# Minibinder swaps against a Comamonadaceae outer membrane beta-barrel protein

The target is an outer membrane beta-barrel protein from Comamonadaceae.

Target sequence: MKTMKFKFLALAALTCLSTTVMAQNIKGYIGFGGGSAFSSIKNTSTGNTSDYSTSSSVFFGGARINENFAVEAEYLSTGDFKDTGVHLKASGYGLSGVFSKPVGNWTFSGKVGLTSISTKLSATPGYVLTVPADQTKAGISFGGMIDYSFTQHAALRVALSSYDYEAGAGALSGRMGTLNVAGVFSF

Starting binder sequence: SKEMIKEIEKQIDINKMALRQLKKEAKKEKPGDKRFSIEMRIIAIKFLIFMHKQLLKEVEAEEAAANQ

Backbone model:
């Protein structure tokens, strides 16, 4: 994906979301929460795959265009995925379309989006990195969410999402999944 | 590009002005639905400022790399 086209779309989406926050005629929301991040990490030189988990945090904001569609921005961060000699931490942002079906106080949604995920590798004591510590990769996210609305202003969300990442200039690759619980606050 | 950098910086300034105005409006309200909505908008605009700054960093890094 060409990075300039991604960045132009990101600016357009953020401008739209800012307008929603300033205007009163489109329903906006924010949310934040956390949970778990998990990945199967493939070492591309050996072909070995290992499974890892750590903490996850997310903050998001969106504009509800109608009951079936929203535009959402998110920022996600993880704890360290730990292995002998190396830790990996991921963070990044995404911009998604959210497709929803409300049923009473429940809303069932899917999302598809574009992301920029940054990874950082750190060597533990006694080890030295043989690859670059930092990498940023543009990619695609997808996921599903279930929201339960307590009031017109407050809901609880459970979300399962998937993100592309690479680390160490491609030495480590995979998809990162997250399972998060979040509060969602509409205005 | 330098034009995109300037546009992102302009949007950050617009959002900062909106943040100041929203804070003023929140102080005028007693606790209730209206004040809650304004407070959520304050948090949302702060988040959007943060997001614009992340985008700005990436565009600036691309500009620096292109000039090498």
């Amino acid at each position: 994906m060409k990075t300039m086209k991604f960045k132009f779309l990101a600016l357009a989406a953020l401008t739209c979301l800012s307008t929603t926050v300033m205007a009163q005629n489109i329903k906006g929301y924010i949310g934040f929460g956390g949970g778990s991040a998990f990945s199967s990490i493939k070492n591309t030189s050996t072909g070995n795959t290992s499974d890892y988990s750590t903490s996850s945090s997310v903050f998001f904001g969106g504009a509800r265009i109608n009951e079936n569609f929203a535009v959402e921005a998110e920022y996600l961060s993880t704890g360290d995925f730990k292995d002998t000699g190396v830790h990996l931490k991921a963070s990044g942002y995404g911009l998604s379309g959210v497709f929803s079906k409300p049923v009473g106080n429940w809303t069932f949604s899917g999302k598809v989006g574009l992301t920029s995920i940054s990874t950082k590798l750190s060597a533990t004591p006694g080890y030295v990195l043989t690859v670059p510590a930092d990498q940023t990769k543009a990619g695609i996210s997808f996921g599903g969410m279930i929201d339960y609305s307590f009031t017109q202003h407050a809901a609880l969300r459970v979300a399962l999402s998937s993100y592309d990442y690479e680390a160490g200039a491609g030495a480590l690759s995979g998809r990162m999944g997250t399972l998060n619980v979040a509060g969602v606050f509409s205005f | 590009s330098k034009e995109m950098i300037k546009e992102i910086e302009k949007q950050i300034d617009i959002n900062k002005m909106a943040l100041r105005q929203l804070k003023k409006e929140a102080k005028k309200e007693k606790p209730g639905d209206k004040r809650f909505s304004i407070e959520m908008r304050i948090i949302a605009i702060k988040f959007l400022i943060f997001m614009h700054k992340q985008l700005l960093k990436e565009v600036e890094a691309e500009e620096a790399a292109a000039n090498q």

Every structure and every effect on binding described here is a computational prediction, and none has been measured.

## D33E, R41K and F47P

These swaps lie in the binder's second helix. Asp33 grazes target Gln152 and His153, Arg41 rests against target Val21, Gln24 and Phe187, and Phe47 covers target strand residues Phe59, Phe60, Gly61, Ala73 and Glu74. Once the swaps are made, the predicted interaction is undermined, and the starting design stays.

Glu33 hydrogen-bonds to target Gln152 and His153, but Lys41 loses target Gln24 and Pro47 reaches only target Phe59. Replacing a broad ring with helix-distorting proline is a plausible cost, though it is not tested alone.

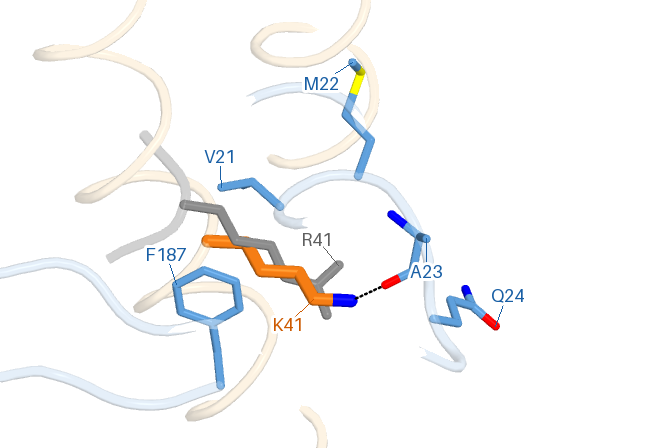
R41K near target Val21, Gln24 and Phe187, with the old side chain gray, the new one orange and target residues blue. Throughout, dashed lines are the polar contacts of just the one model drawn; the text counts only contacts that most of the models share.

## F36Y, R41K and F47I

The binder's Phe36 lies against target His153 and Phe185, Arg41 against target Val21, Gln24 and Phe187, and Phe47 across the strands. These swaps make predicted binding far weaker and are dropped.

The variant cannot be placed reliably on the target. Isoleucine may cover the strands less well than a flat ring, but there are no contacts to confirm this.

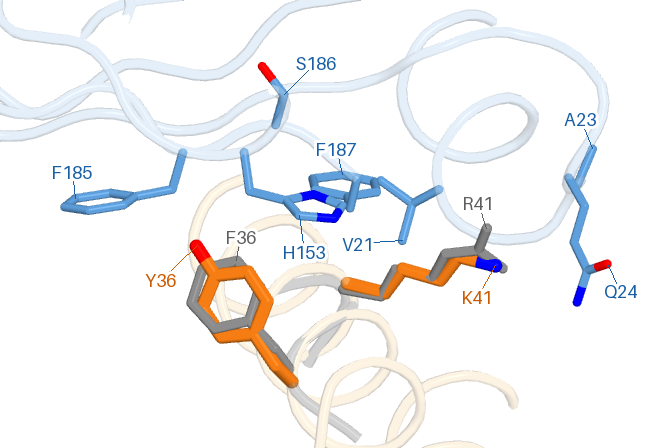
R41K and F36Y near target Val21, His153, Phe185 and Phe187, with the variant laid onto the earlier design's pose.

## S37A and R41E

The binder's Ser37 only brushes target Phe187, which Arg41 contacts along with target Val21 and Gln24. This variant's predicted binding is far weaker than that of the best design so far, and it is discarded.

No dependable binding arrangement emerges. Glutamate shortens the side chain and reverses its charge, making R41E the likelier cause, though S37A cannot be cleared.

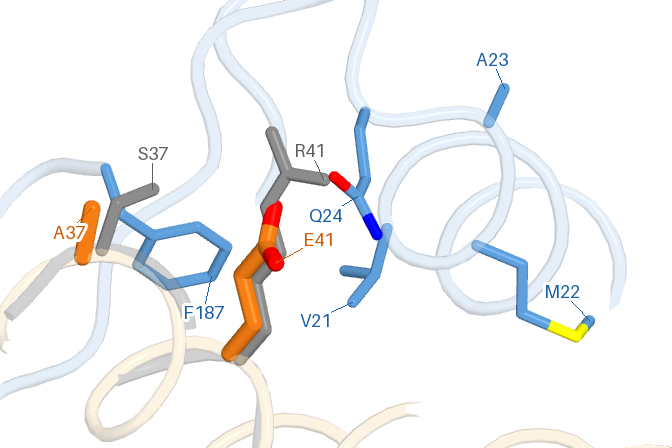
R41E and S37A beside target Val21, Gln24 and Phe187.

## A18S, F36K and F50Y

Ala18, in the binder's first helix, touches target Met22. In the second helix, Phe36 meets target His153 and Phe185, and Phe50 meets target Tyr75. With these swaps installed, the design is expected to be an inferior binder and is set aside.

Ser18 keeps target Met22, Lys36 merely skims target His153, and Tyr50 shifts to target Phe59. The binder's Met40 and Ile43 both leave target Ile30. Lost hydrophobic packing probably outweighs the gains, which include a hydrogen bond from binder Asp33 to target Gln152.

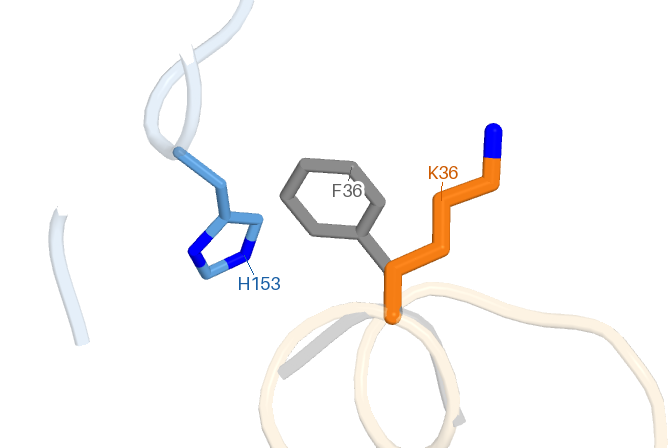
F36K near target His153, with the old binder laid onto the new pose.

## F50L and M51V

The binder's Phe50 contacts target Tyr75, while Met51 bridges target helix residue Leu14 and strand residues Glu74 and Tyr93. In this variant, predicted recognition of the target is poorer, so the starting design stays.

Leu50 makes no lasting contact, and Val51 retains only target Leu14. The smaller side chains appear unable to reach the strands.

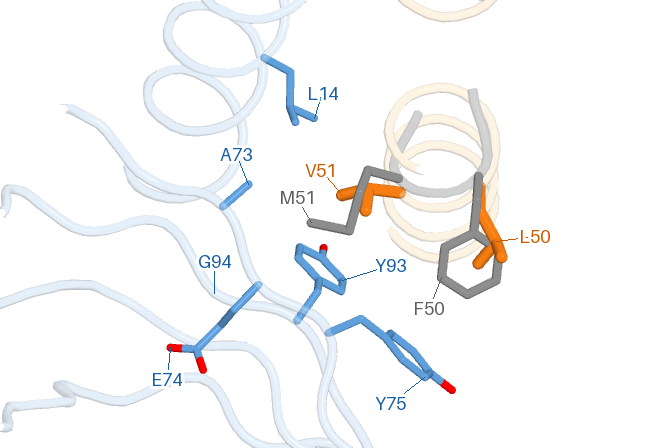
M51V and F50L near target Leu14, Glu74, Tyr75 and Tyr93.

## Q54V

Gln54, in the binder's second helix, sits against target Tyr75 and Tyr93. Relative to the best design so far, Q54V makes the predicted interaction stronger, and it is carried forward.

Val54 touches the same tyrosines. The gain probably comes from chemistry: a compact nonpolar group suits aromatic rings and avoids the cost of partly burying a polar amide.

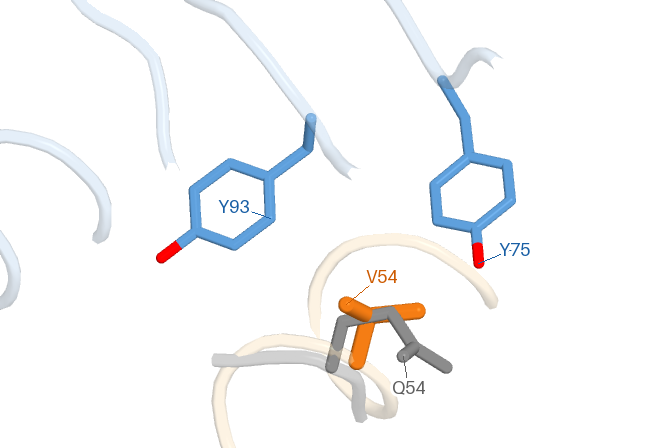
Q54V beside target Tyr75 and Tyr93.

## R41K, F47M and H52L

The binder's Arg41 now hydrogen-bonds to the backbone of target Val21 in addition to its packing. Phe47 covers the strands, and His52 touches target Leu14. Once these swaps are made, the predicted interaction is severely undermined, and none is kept.

The variant's placement is too uncertain to show contacts. Lysine offers fewer hydrogen-bond donors than arginine, and methionine lacks a flat face, so either could contribute.

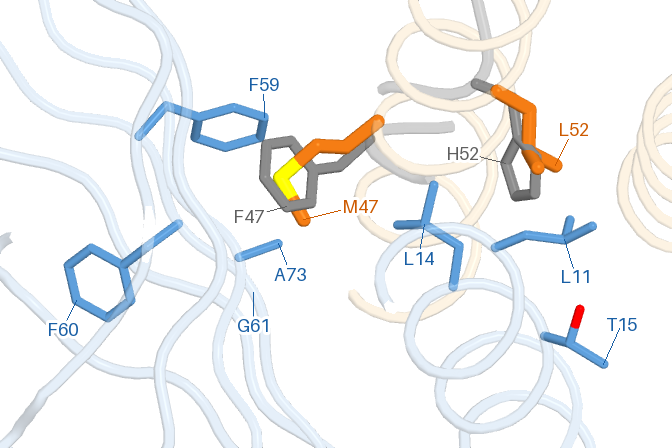
F47M and H52L near target Leu14, Thr15, Phe59 and Gly61.

## D33E, I45V and F47M

The binder's Asp33 touches target His153, Ile45 touches target Val21, and Phe47 spans the patch around target Gly61. These swaps make predicted binding far weaker, leaving the Q54V design in place.

No trustworthy complex is predicted. Arg41 is intact here, which points toward the lost Phe47 ring, although the other swaps may share responsibility.

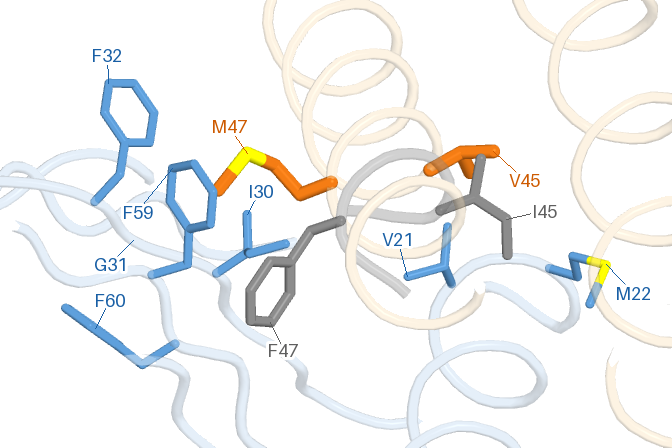
F47M and I45V near target Val21, Ile30, Phe59 and Phe60.

## A18I and L48F

The binder's Ala18 contacts target Met22, and Leu48 contacts target helix residues Leu17 and Ser18. This variant's predicted binding is stronger than that of the best design so far, and both swaps are carried forward.

Ile18 stays on target Met22. Phe48 keeps leucine's partners and adds target Val21 and Gly61, linking the target's helix to its strands. The binder's Leu22 gains target Met22, while its Ala44 and Phe47 gain target Ile30, with Ala44 leaving target Val21. Fuller hydrophobic packing is a likely explanation, but neither swap is isolated.

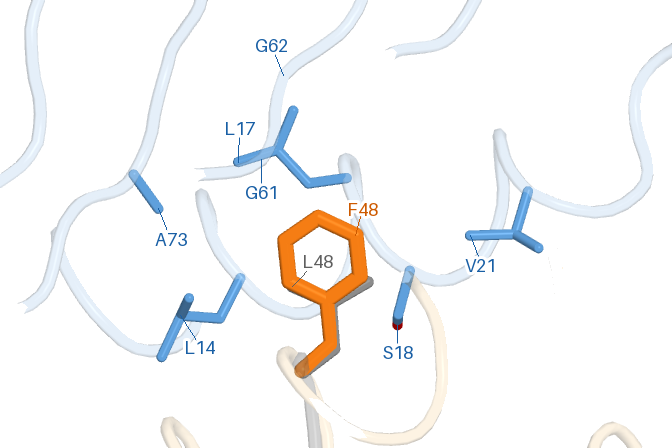
L48F among target Leu17, Ser18, Val21 and Gly61.

## S37Y

Ser37, in the binder's second helix, makes slight contact with target Phe187. With S37Y installed, the design is expected to be an inferior binder, so serine stays.

Tyr37 rests against target His153, but the binder's Ala44 and Phe47 lose target Ile30. The ring may nudge the helix out of position, trading central packing for a peripheral contact.

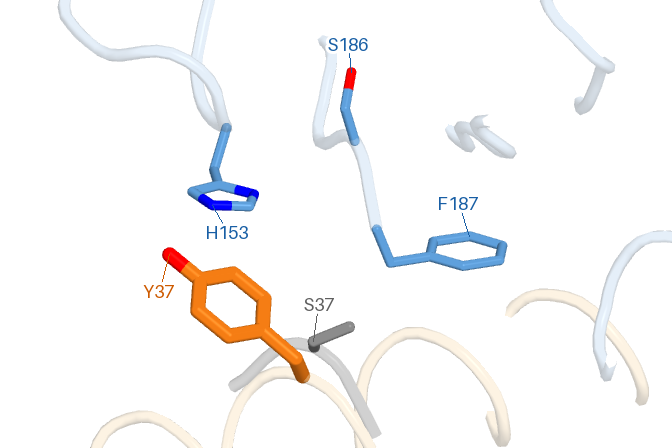
S37Y near target His153 and Phe187.

## L22V

Leu22, in the binder's first helix, leans on target Met22. In the L22V variant, predicted recognition is poorer than in the best design so far, and leucine is retained.

Val22 has no persistent partner. The binder's Asn15 loses its hydrogen bond to target Ser18, and its Arg41 and Ile45 stop packing against target Val21, though Phe48 gains target Leu14. Leucine's reach seems to steady this end of the target helix.

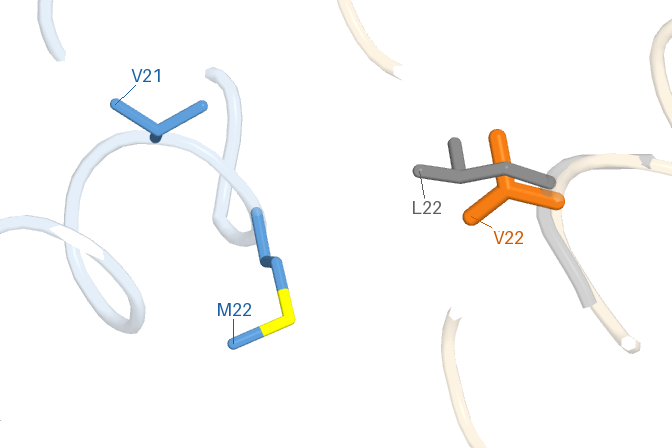
L22V beside target Val21 and Met22.

## R41K, F48E and F50Y

The binder's Arg41 hydrogen-bonds to the backbone of target Val21 and Ala23. Phe48 sits among target Leu17, Ser18, Val21 and Gly61, and Phe50 touches target Tyr75. Relative to the best design so far, these swaps make the predicted interaction far weaker, and they are rejected.

The variant finds no reliable position. Burying glutamate in a largely nonpolar site is probably costly, and losing arginine may add to that.

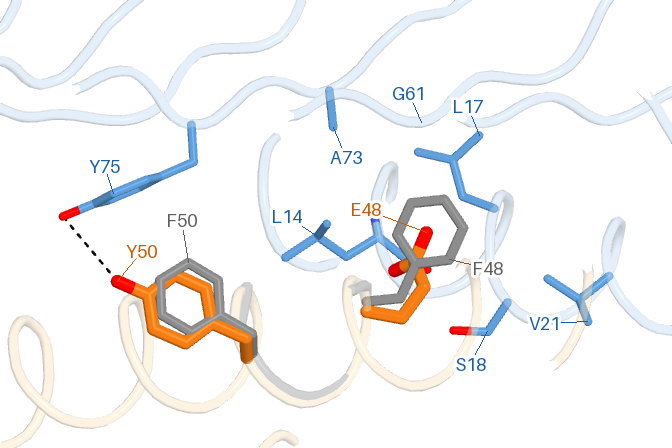
F48E and F50Y near target Leu17, Val21, Gly61 and Tyr75.

## F48M and L55F

The binder's Phe48 links the target helix to target Gly61, while Leu55 contacts target Lys7, Ala10 and Leu11. Once these swaps are made, the predicted interaction is undermined, and neither is kept.

Met48 touches only target Leu14 and Leu17. Phe55 adds target Leu14, but the binder's Ile8 and Gln11 lose target Leu11 and Thr15, respectively. The missing ring at 48 could loosen the fit, or the added ring at 55 could crowd the first helix away.

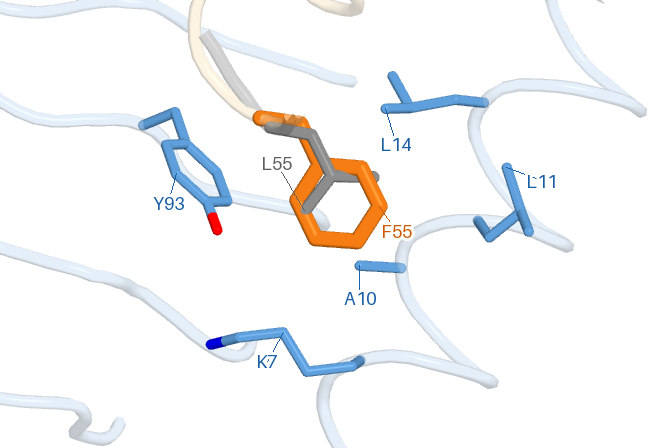
L55F beside target Lys7, Ala10, Leu11 and Leu14.

## L55I

The binder's Leu55 lies along target Lys7, Ala10 and Leu11. L55I makes predicted binding about the same, and the best design so far keeps leucine.

Ile55 contacts target Tyr93 instead. The binder's Phe47 gains target Tyr75 and its Phe48 gains target Leu14, while contacts with target Ile30 and a hydrogen bond to target Thr3 are lost. These changes appear to balance.

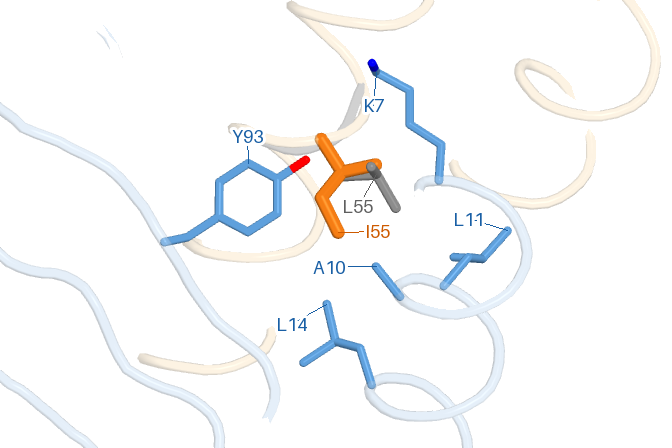
L55I near target Lys7, Ala10, Leu11 and Tyr93.

## E25L, M40E and I45Y

Glu25, in the binder's first helix, grazes target Met22. In the second helix, Met40 contacts target Phe185 and Phe187, and Ile45 contacts target Val21. This variant's predicted binding is far weaker than that of the best design so far, and it is dropped.

Leu25 finds no stable partner, and Glu40 keeps only target Phe187. Tyr45 hydrogen-bonds to the backbone of target Ser18 and Met22, but the binder's Asn15 loses its bond to target Ser18, and its Leu22 and Arg41 lose packing. A charge against aromatic rings and added bulk beside the target helix may both hurt.

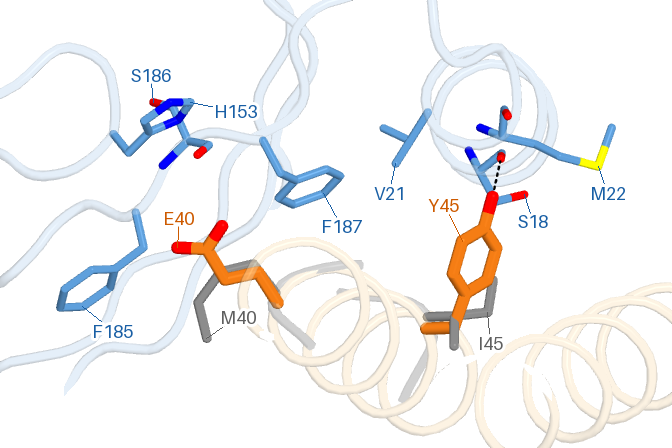
M40E and I45Y near target Ser18, Met22, Phe185 and Phe187.

## E7M, I18D and I43L

The binder's Glu7 touches target Leu11, Ile18 touches target Met22, and Ile43 touches target Ile30. With these swaps installed, the design is expected to be a superior binder, and all are carried forward.

Each new residue keeps its predecessor's partner. The binder's Met40, Ala44 and Phe48 gain target Ile30, Val21 and Leu14, respectively, while its Glu62 loses a hydrogen bond to target Thr3 and packing against target Lys7. Methionine plausibly suits target Leu11 better than glutamate, and leucine favors a helix more than isoleucine. No swap is isolated, and the contacts do not explain why aspartate is tolerated.

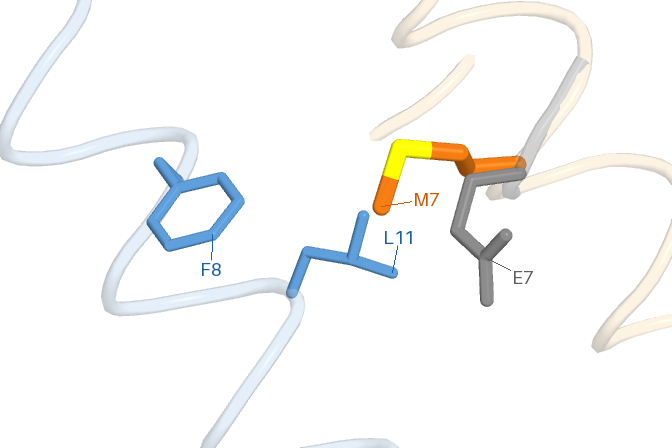
E7M beside target Phe8 and Leu11.

## D18F, R41V and F48N

The binder's Asp18 touches target Met22, Arg41 bonds to the backbone of target Val21 and Ala23, and Phe48 reaches from target Leu14 to Gly61. In this variant, predicted recognition is far poorer, and the swaps are discarded.

No credible placement results. Valine's side chain cannot make arginine's hydrogen bonds, and asparagine is small and polar for the Phe48 site, so several causes are possible.

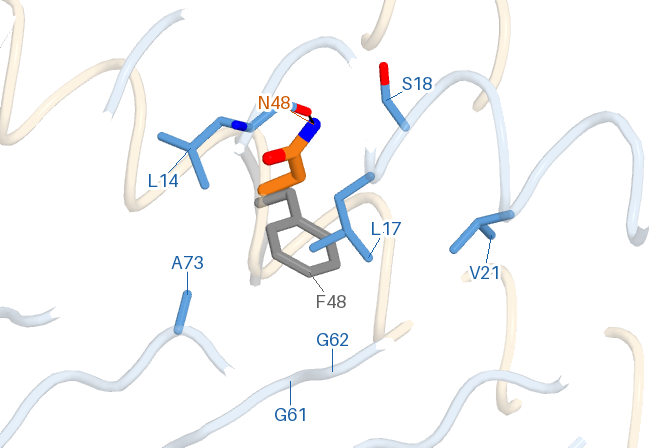
F48N among target Leu14, Leu17, Val21 and Gly61.

## D18F, S37I and E58L

The binder's Asp18 contacts target Met22, and Ser37 brushes target Phe187. Glu58 lies against target Lys7 and Tyr93 and hydrogen-bonds to target Tyr93 and Ser116. Relative to the best design so far, these swaps make the predicted interaction far weaker, and none is adopted.

Phe18 keeps target Met22, and Ile37 meets target His153 and Phe187. Leu58 retains only packing against target Tyr93. The lost hydrogen bonds are a likely cost, though bulk at 18 or 37 may contribute.

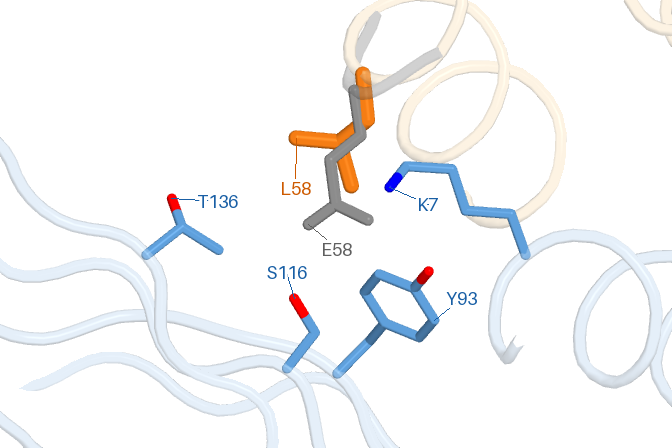
E58L near target Lys7, Tyr93 and Ser116.

## The final design

The best design overall carries E7M, A18D, I43L, L48F and Q54V. Its predicted binding is far stronger than the starting design's, and its interface is modelled with confidence.

Final binder sequence: SKEMIKMIEKQIDINKMDLRQLKKEAKKEKPGDKRFSIEMRILAIKFFIFMHKVLLKEVEAEEAAANQ

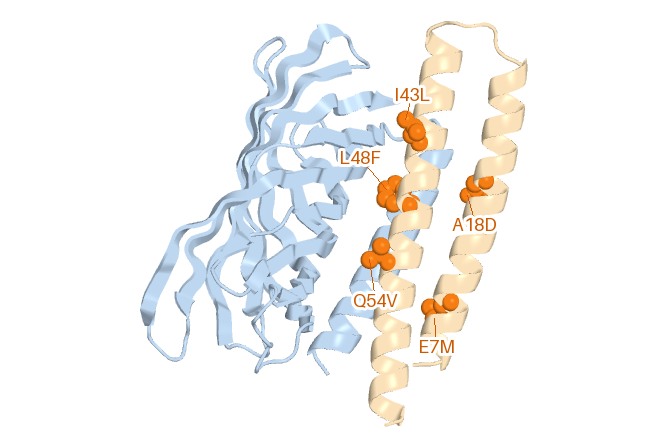
The final complex, with the target pale blue, the binder pale orange and side chains that differ from the start as orange spheres.

## What this target wants from a binder

The predictions favor a largely hydrophobic second helix that touches both the target's N-terminal helix and its strands. At the center, they favor binder Phe47 over the patch around target Gly61 and binder Phe48 between that patch and the target helix. Binder Phe36 and Met40 cover target Phe185, while binder Phe50, Met51 and Val54 meet the patch formed by target Tyr75 and Tyr93. Leucine and isoleucine fare about equally at binder position 55.

The favored polar residues have specific partners: binder Arg41 bonds to the backbone of target Val21 and Ala23, and binder Glu58 to target Tyr93 and Ser116. In the binder's first helix, Leu22 is favored for reaching target Met22, while position 18 accepts isoleucine or aspartate in improved designs.

The predictions disfavor replacing binder Arg41, Phe47 or Phe48, placing charges at binder positions 36, 40 or 48, shortening 22, 50 or 51, and adding bulk at 37. The clearest evidence comes from the single swaps, which favor Val54 over glutamine, Leu22 over valine and Ser37 over tyrosine. The other preferences, apart from the tolerance at 55, are inferred from swaps made together.